Fitting a minibinder to a nuclear transport factor 2 family protein

A tryptophan on one of the target's strands lies beneath a cluster of binder side chains. The target is a nuclear transport factor 2 family protein from Bacteroidota, and the binder has 64 residues and four strands. All structures and binding effects here are computational predictions, with no experimental measurements behind them.

Target sequence: MRKIFVFASGCVILLACNNQQKSETDTKMASGTDSSSTKPQSEFADARYTDMGKKMQAQFESGDMDGWMINFADTAIYNWSAGDSLVGKKAIMDYWKNRRTNVIDSIKFTNDIWLPLKVNTPQRGPDVPGVWLLSWYQVNAKYKNGKKLGFWVHSDYHYNKDDKIDRVVQYIDRAPINAALGTK

Starting binder: MDEEFRKITIRLDDDDPRNGGFKGAEELTSDFYITDDHAYVYIELKNKDGEKIVFFDLDLKRRR

Structure prediction before any mutation:
């Protein structure tokens, strides 16, 4: 059997681009058609957002949950890749303060990679326009039951105009964590 | 130094997150190269049928 066949036929000769060949740039140069839609899909955001992200991680590592929570807007939503979420700053604080205090014995974030972006045109998924701080990092956690785990996480933080986090999207495999803790 | 390509794959929860958030998702794959003045990032999450649920494709160069 041969897979040879294929791509050649995929090309429909009749490219509709025929009309685009017409190029309407004939005389409208005076119209200021700078194409106001020239903004790139994304741009670099200020490097200070990386510093803010690293500080937030240090707060979590040291157990400074009050300091950690200052980073969030009152309306913040924390979304996990599994589809569940925490809605509002209070829910985020109640969950993570309890977990950091009563479930996690010690935690370190290593091999962290940060990318601050200004998103102008979303692509596909949970991104909205604005400043997103993208992060990849390893978690090394010891739980109060004595179990230890290490794993990668991808977390994205959206900042509002007051430089508070109003959205988190966190991609994580919680199955081994749940198994280690004897929870669902 | 910061010129190293990275690929990080994160397996997602075994529960069925596809009903709520990222339908049909099995793995998040991130392939990237980030320096002080260049960011290439490709992030992809596919469902079990091969459809991209999350997709982010970026190639930025800081101007001088």
């Amino acid at each position: 059997m041969r897979k040879i066949f294929v791509f050649a036929s995929g090309c429909v000769i009749l490219l509709a681009c025929n009309n685009q060949q017409k190029s309407e740039t004939d005389t409208k140069m005076a119209s200021g058609t700078d194409s106001s839609s020239t903004k790139p899909q994304s741009e670099f955001a200020d490097a200070r957002y990386t510093d803010m992200g690293k500080k937030m991680q240090a707060q979590f590592e040291s157990g400074d949950m009050d300091g950690w929570m200052i980073n969030f807007a009152d309306t913040a939503i924390y979304n996990w890749s599994a589809g569940d979420s925490l809605v509002g700053k209070k829910a985020i604080m109640d969950y993570w303060k309890n977990r950091r205090t009563n479930v996690i014995d010690s935690i370190k974030f290593t091999n962290d990679i940060w990318l601050p972006l200004k998103v102008n045109t979303p692509q596909r998924g949970p991104d909205v326009p604005g400043v997103w701080l993208l992060s990849w990092y390893q978690v090394n956690a010891k739980y109060k039951n004595g179990k230890k785990l290490g794993f990668w996480v991808h977390s994205d933080y959206h900042y509002n105009k007051d430089d508070k986090i109003d959205r988190v999207v966190q991609y994580i495999d919680r199955a081994p964590i749940n198994a280690a803790l004897g929870t669902k | 130094m910061d010129e190293e390509f990275r690929k990080i794959t994160i397996r997602l929860d075994d529960d069925d997150p596809r009903n709520g958030g990222f339908k049909g998702a099995e793995e998040l794959t991130s392939d990237f190269y980030i320096t002080d003045d260049h960011a290439y990032v490709y992030i992809e999450l596919k469902n079990k049928d091969g459809e991209k649920i999350v997709f982010f494709d970026l190639d930025l160069k800081r101007r001088r």

That tryptophan is the target's Trp136. Mutations are always in the binder, and the partners they touch belong to the target. Each variant is made from and compared with the running best, initially the starting design.

The first variant combines Ile8 to Trp, Ile34 to Ser and Leu58 to Ile. Ile8 rests on Trp136 and Trp152, Ile34 on Leu115 and Trp136, and Leu58 on Leu117. The combination is predicted to impair binding greatly, and no reliable complex emerges. Crowding at 8 or lost hydrophobic contact at 34 could each contribute.

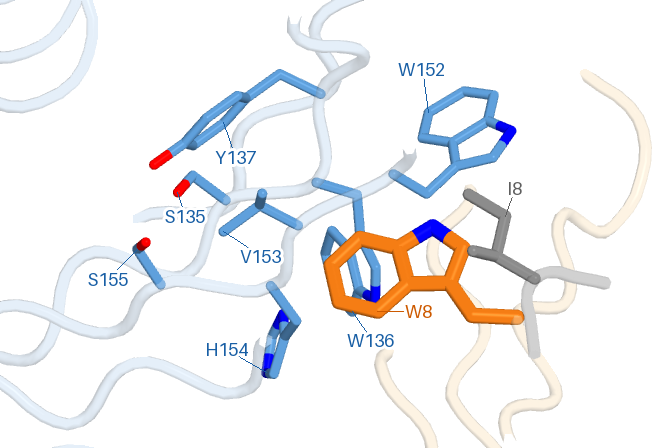
Ile8 to Trp on the earlier pose near Trp136 and Trp152, with the old side chain gray, the new orange and target residues blue. Each close-up shows one of several predicted models, with close polar atoms joined by dashes; some don't hold up in repeat predictions, and the text doesn't count them.

Next come Ser30 to Val, Ile34 to Ala and Phe56 to Met. Ser30 hydrogen bonds to Trp136, Ile34 covers Leu115 and Trp136, and Phe56 meets Leu117 and Gln123. This variant is far inferior by the score, with its placement uncertain. It removes a hydroxyl, hydrophobic bulk and an aromatic ring together, so the causes cannot be separated.

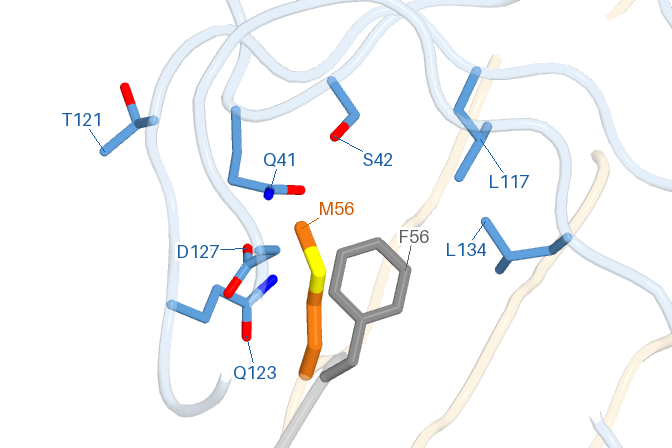
Phe56 to Met on the earlier pose, near Leu117 and Gln123.

Ala39 to Ser alters a strand 3 residue tucked against Phe44 and Leu115. It is expected to reduce affinity sharply, and no dependable pose results. The added hydroxyl probably finds no partner between these hydrophobic side chains.

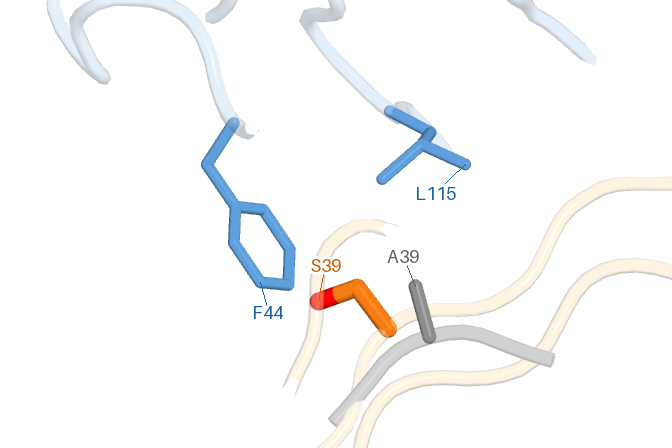
Ala39 to Ser on the earlier pose, beside Phe44 and Leu115.

Asp57 to Thr changes a strand 4 residue whose backbone hydrogen bonds to Gln123. The variant is much inferior by the score and has no trustworthy pose. Threonine could make the same backbone bond, so the contacts do not explain this.

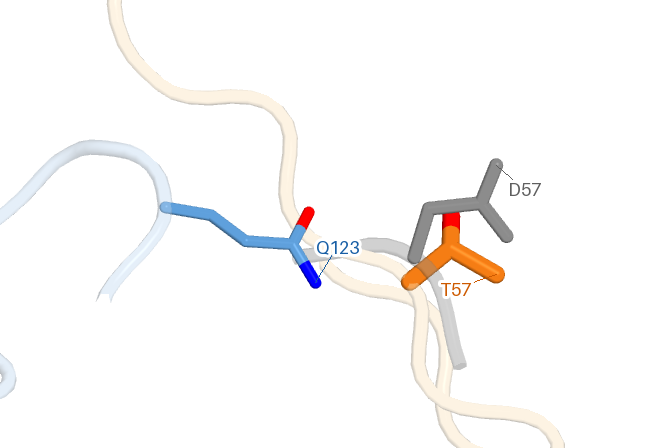
Asp57 to Thr on the earlier pose, beside Gln123.

Another variant carries Arg6 to Val, Phe32 to Leu and Phe56 to Ile. Arg6 only grazes Ile113 and Trp152, Phe32 lies on Ile113 and Trp136, and Phe56 on Leu117 and Gln123. Together they are predicted to impair binding severely, leaving the arrangement unresolved. Smaller aliphatic groups may cover these surfaces less well than rings.

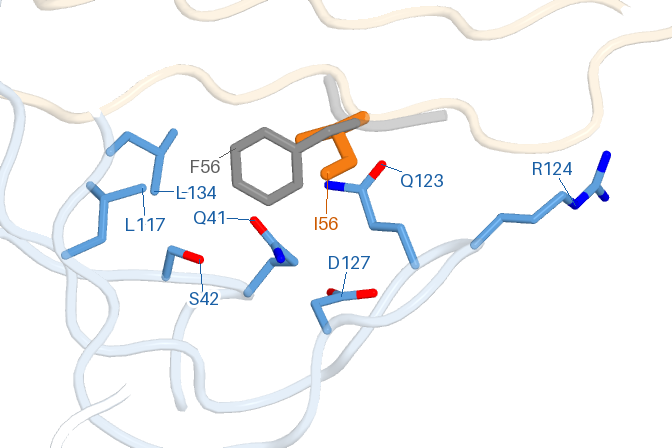
Phe56 to Ile on the earlier pose, near Leu117, Gln123 and Leu134.

Leu28 to Pro comes with Ala39 to Tyr and Phe56 to Thr. Leu28 contacts His154 and Tyr171, Ala39 contacts Phe44 and Leu115, and Phe56 meets Leu117 and Gln123. The set is expected to reduce affinity greatly, and no convincing complex forms. Proline may disrupt strand 2, tyrosine may overfill its space, and threonine offers little to pack with.

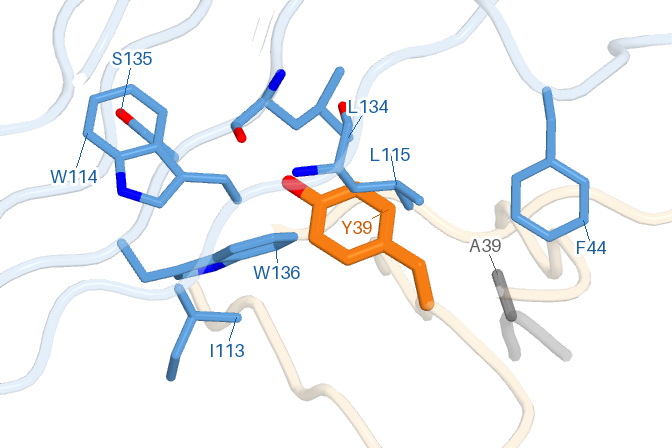
Ala39 to Tyr on the earlier pose, among Phe44, Leu115 and Trp136.

Ser30 to Arg replaces the serine that touches and hydrogen bonds to Trp136. By the score it is far inferior, again without a reliable pose. Considered with the earlier valine variant, this suggests that the spot suits a small hydrogen-bonding group.

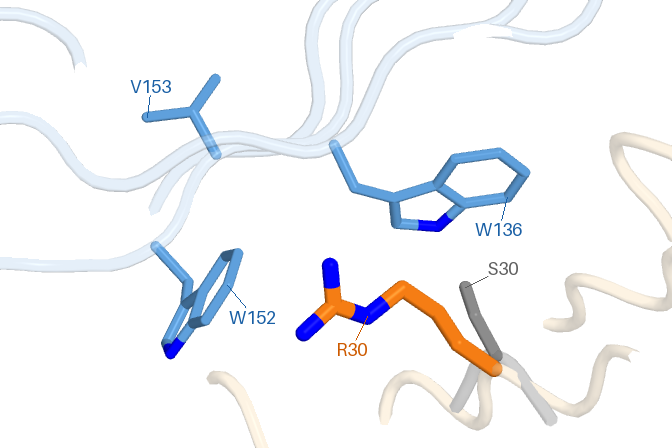
Ser30 to Arg on the earlier pose, near Trp136 and Trp152.

Phe56 to Trp exchanges the ring lying on Leu117 and Gln123. This mutation is predicted to improve binding, and the variant becomes the running best. Trp56 keeps Leu117, reaches Val119, Asp127, Trp132 and Leu134, and hydrogen bonds to Asp156. The larger indole probably fills a pocket while its NH satisfies the carboxylate, a pairing of features that Phe, Met, Ile and Thr lack. The gain comes even though binder Phe22 leaves Pro126 and binder Lys52 loses its backbone bond to Arg124.

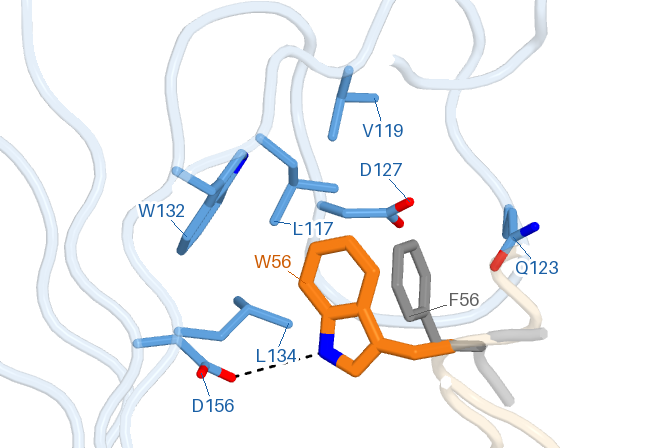
Phe56 to Trp, with Leu117, Val119, Trp132, Leu134 and Asp156.

With Trp56 carried forward, Leu12 to Arg alters a loop residue nestled against Ser81, Tyr171 and Ile172. A large drop in affinity is expected. Arg12 finds no lasting partner and the binder shifts, probably because a charged side chain suits this largely hydrophobic patch poorly.

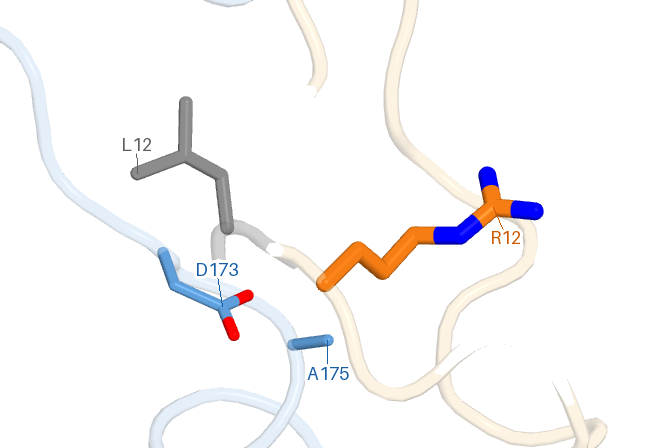
Leu12 to Arg near Asp173 and Ala175, with the old binder laid onto the new pose.

Asp37 to Phe changes a loop residue that just brushes Phe44. Predicted binding is essentially unchanged, and the mutation is not kept. The new ring also only skims Phe44, likely too little to matter. Elsewhere, binder Leu60 gains Leu115 and binder Arg11 stops packing against Asp173.

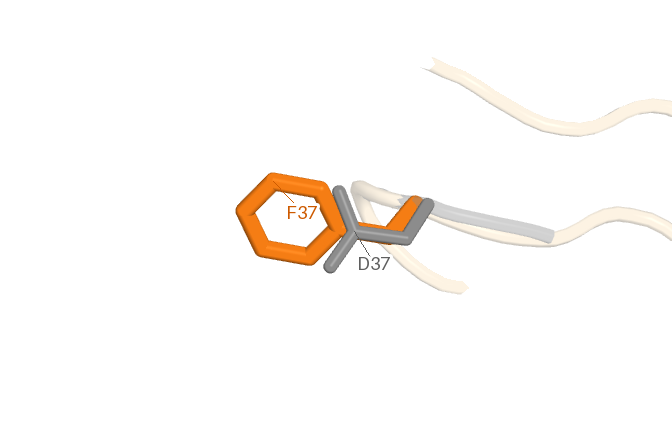
Asp37 to Phe, with no target residue close enough to be drawn.

Asp16 to Glu lengthens a loop residue in glancing contact with Ser81, Ala82 and Gly83. The score is about level, so the running best stands. The pose moves and Glu16 meets Lys184, but this contact with the target's terminal residue apparently brings no net benefit.

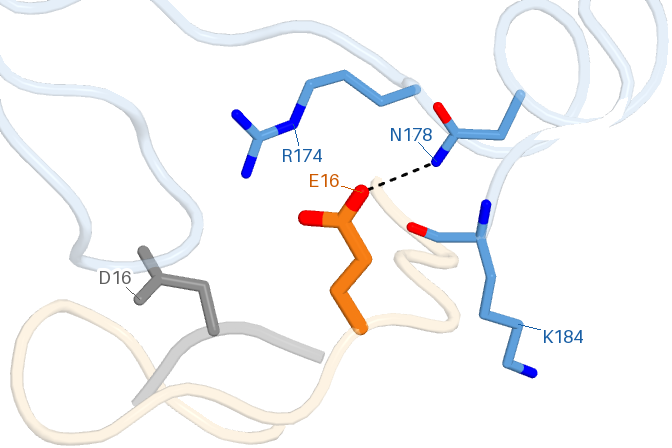
Asp16 to Glu near Arg174, Asn178 and Lys184, with the old binder laid onto the new pose.

Asp37 to Leu, Ala39 to Trp and Asp57 to Tyr are tried together. Asp37 skims Phe44, Ala39 sits against Phe44 and Leu115, and the Asp57 backbone bonds to Gln123. They are predicted to impair binding heavily, and the complex is left undefined. Positions 39 and 57 are both suspects, since each proved sensitive alone and each now receives a large ring.

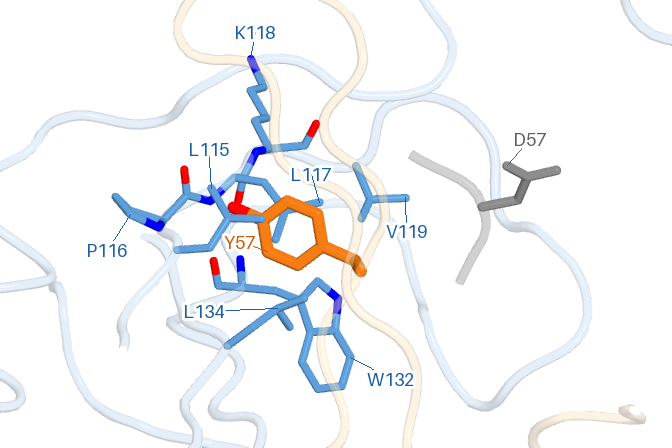
Asp57 to Tyr on the earlier pose, near Leu117, Val119 and Trp132.

Arg11 to Leu is joined by Asp16 to Met and Arg62 to Leu. Arg11 makes a salt bridge and a backbone hydrogen bond with Asp173, Asp16 grazes Ser81, Ala82 and Gly83, and Arg62 leans on Phe44. The result is far inferior by the score. The binder shifts: Leu11 keeps the backbone bond without the salt bridge, Met16 brushes Ala82, and Leu62 stays on Phe44. Charges give way to hydrophobic groups throughout, but no single culprit can be identified.

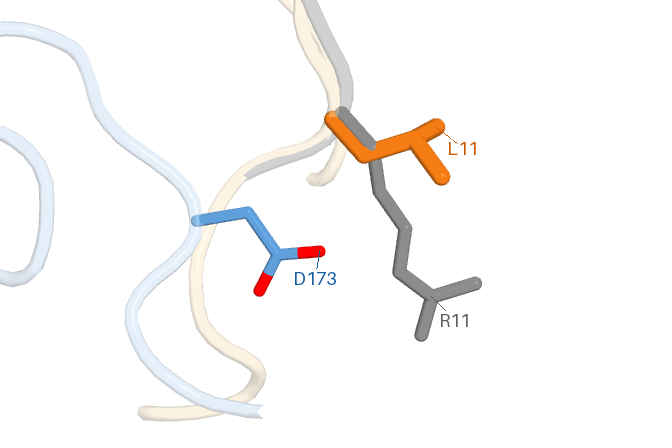
Arg11 to Leu, beside Asp173.

Ile8 to Phe alters the strand 1 residue resting on Trp136 and Trp152. It is expected to reduce affinity substantially. Phe8 keeps both and adds Val153, but the pose changes, and binder Ile10 trades Trp152, Val153 and His154 for Tyr171 and Ile172. A ring here probably displaces its neighbor, which would also fit the earlier tryptophan variant.

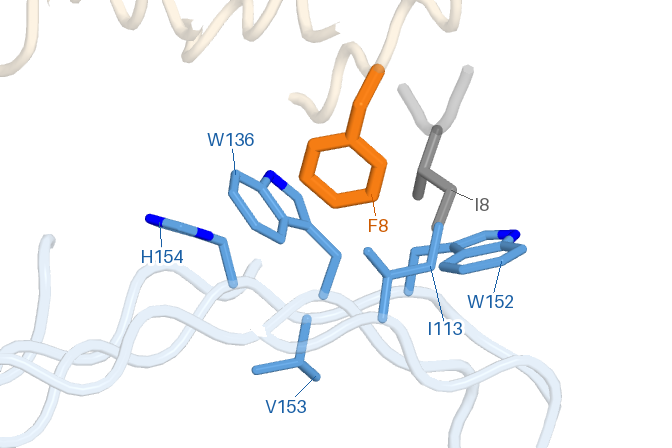
Ile8 to Phe, with Trp136, Trp152, Val153 and His154.

A further variant combines Arg11 to Lys, His38 to Glu and Phe55 to Leu. Arg11 pairs with Asp173, His38 scarcely reaches Phe44, and Phe55 now lies along Arg124, Gly125 and Pro126. The combination is expected to enhance affinity and becomes the running best. Leu55 packs against Tyr171 instead, while Glu38 remains marginal. Lys11 keeps the backbone bond but loses the salt bridge, so that bridge appears dispensable. Binder Asp13 gains a backbone hydrogen bond to Asp173, and binder Leu60 reaches Leu115. Better packing may contribute, though no mutation can be credited individually.

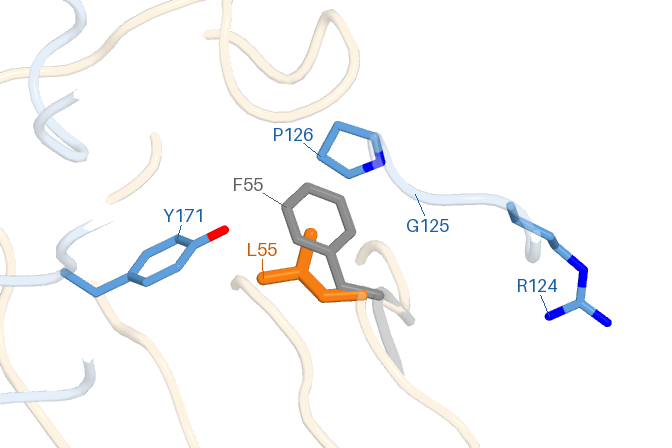
Phe55 to Leu, with Arg124, Gly125, Pro126 and Tyr171.

Phe5 to Trp changes a loop residue with no persistent target contact. Predicted affinity hardly moves, and the mutation is not kept. Trp5 likewise stays off the target, which probably explains the indifference.

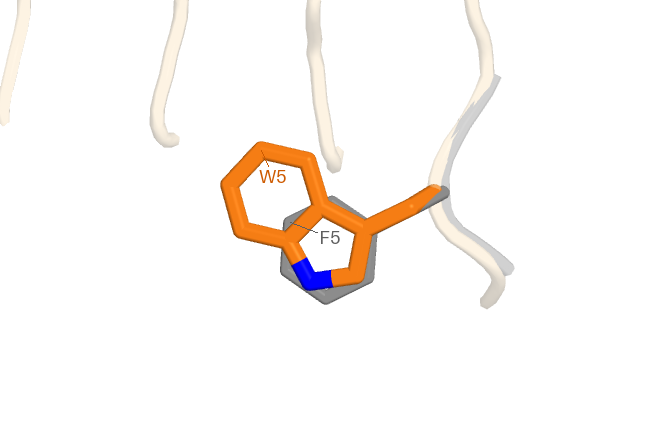
Phe5 to Trp, with no target residue close enough to be drawn.

The overall best carries Arg11 to Lys, His38 to Glu, Phe55 to Leu and Phe56 to Trp. It is far superior to the start by the score, and its interface is predicted with confidence.

Final binder: MDEEFRKITIKLDDDDPRNGGFKGAEELTSDFYITDDEAYVYIELKNKDGEKIVLWDLDLKRRR

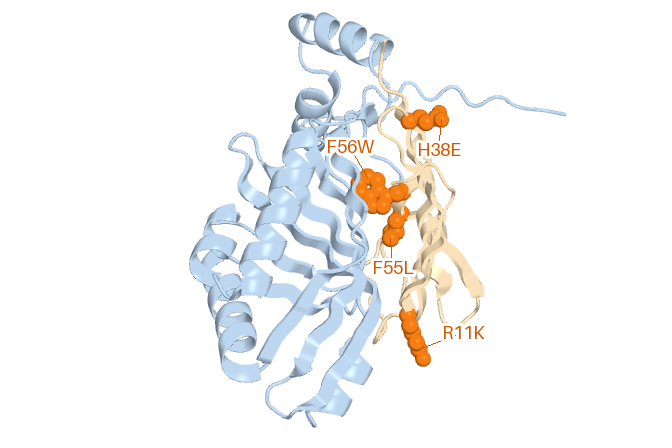
The final complex, target pale blue and binder pale orange, with side chains that differ from the start as orange spheres.

The predictions favor a hydrophobic binder sheet over the target's Trp136, supplied by Ile8, Phe32, Ile34, Val41 and Ile43, with Ser30 providing a hydrogen bond. Binder position 56 is best served by tryptophan, which packs near the target's Leu117 and Trp132 and bonds to Asp156. Leucines at binder positions 12, 28 and 55 cover the target's Tyr171, and little Ala39 fits against Phe44 and Leu115. At the polar edge, the favored design bonds the backbone of binder residue 11 to Asp173 and pairs binder Asp13 with Arg174.

The predictions argue against rings at binder position 8, arginine at 12 or 30, a hydroxyl and probably bulk at 39, and replacing Asp57. Larger rings at the peripheral positions 5 and 37 bring no predicted gain.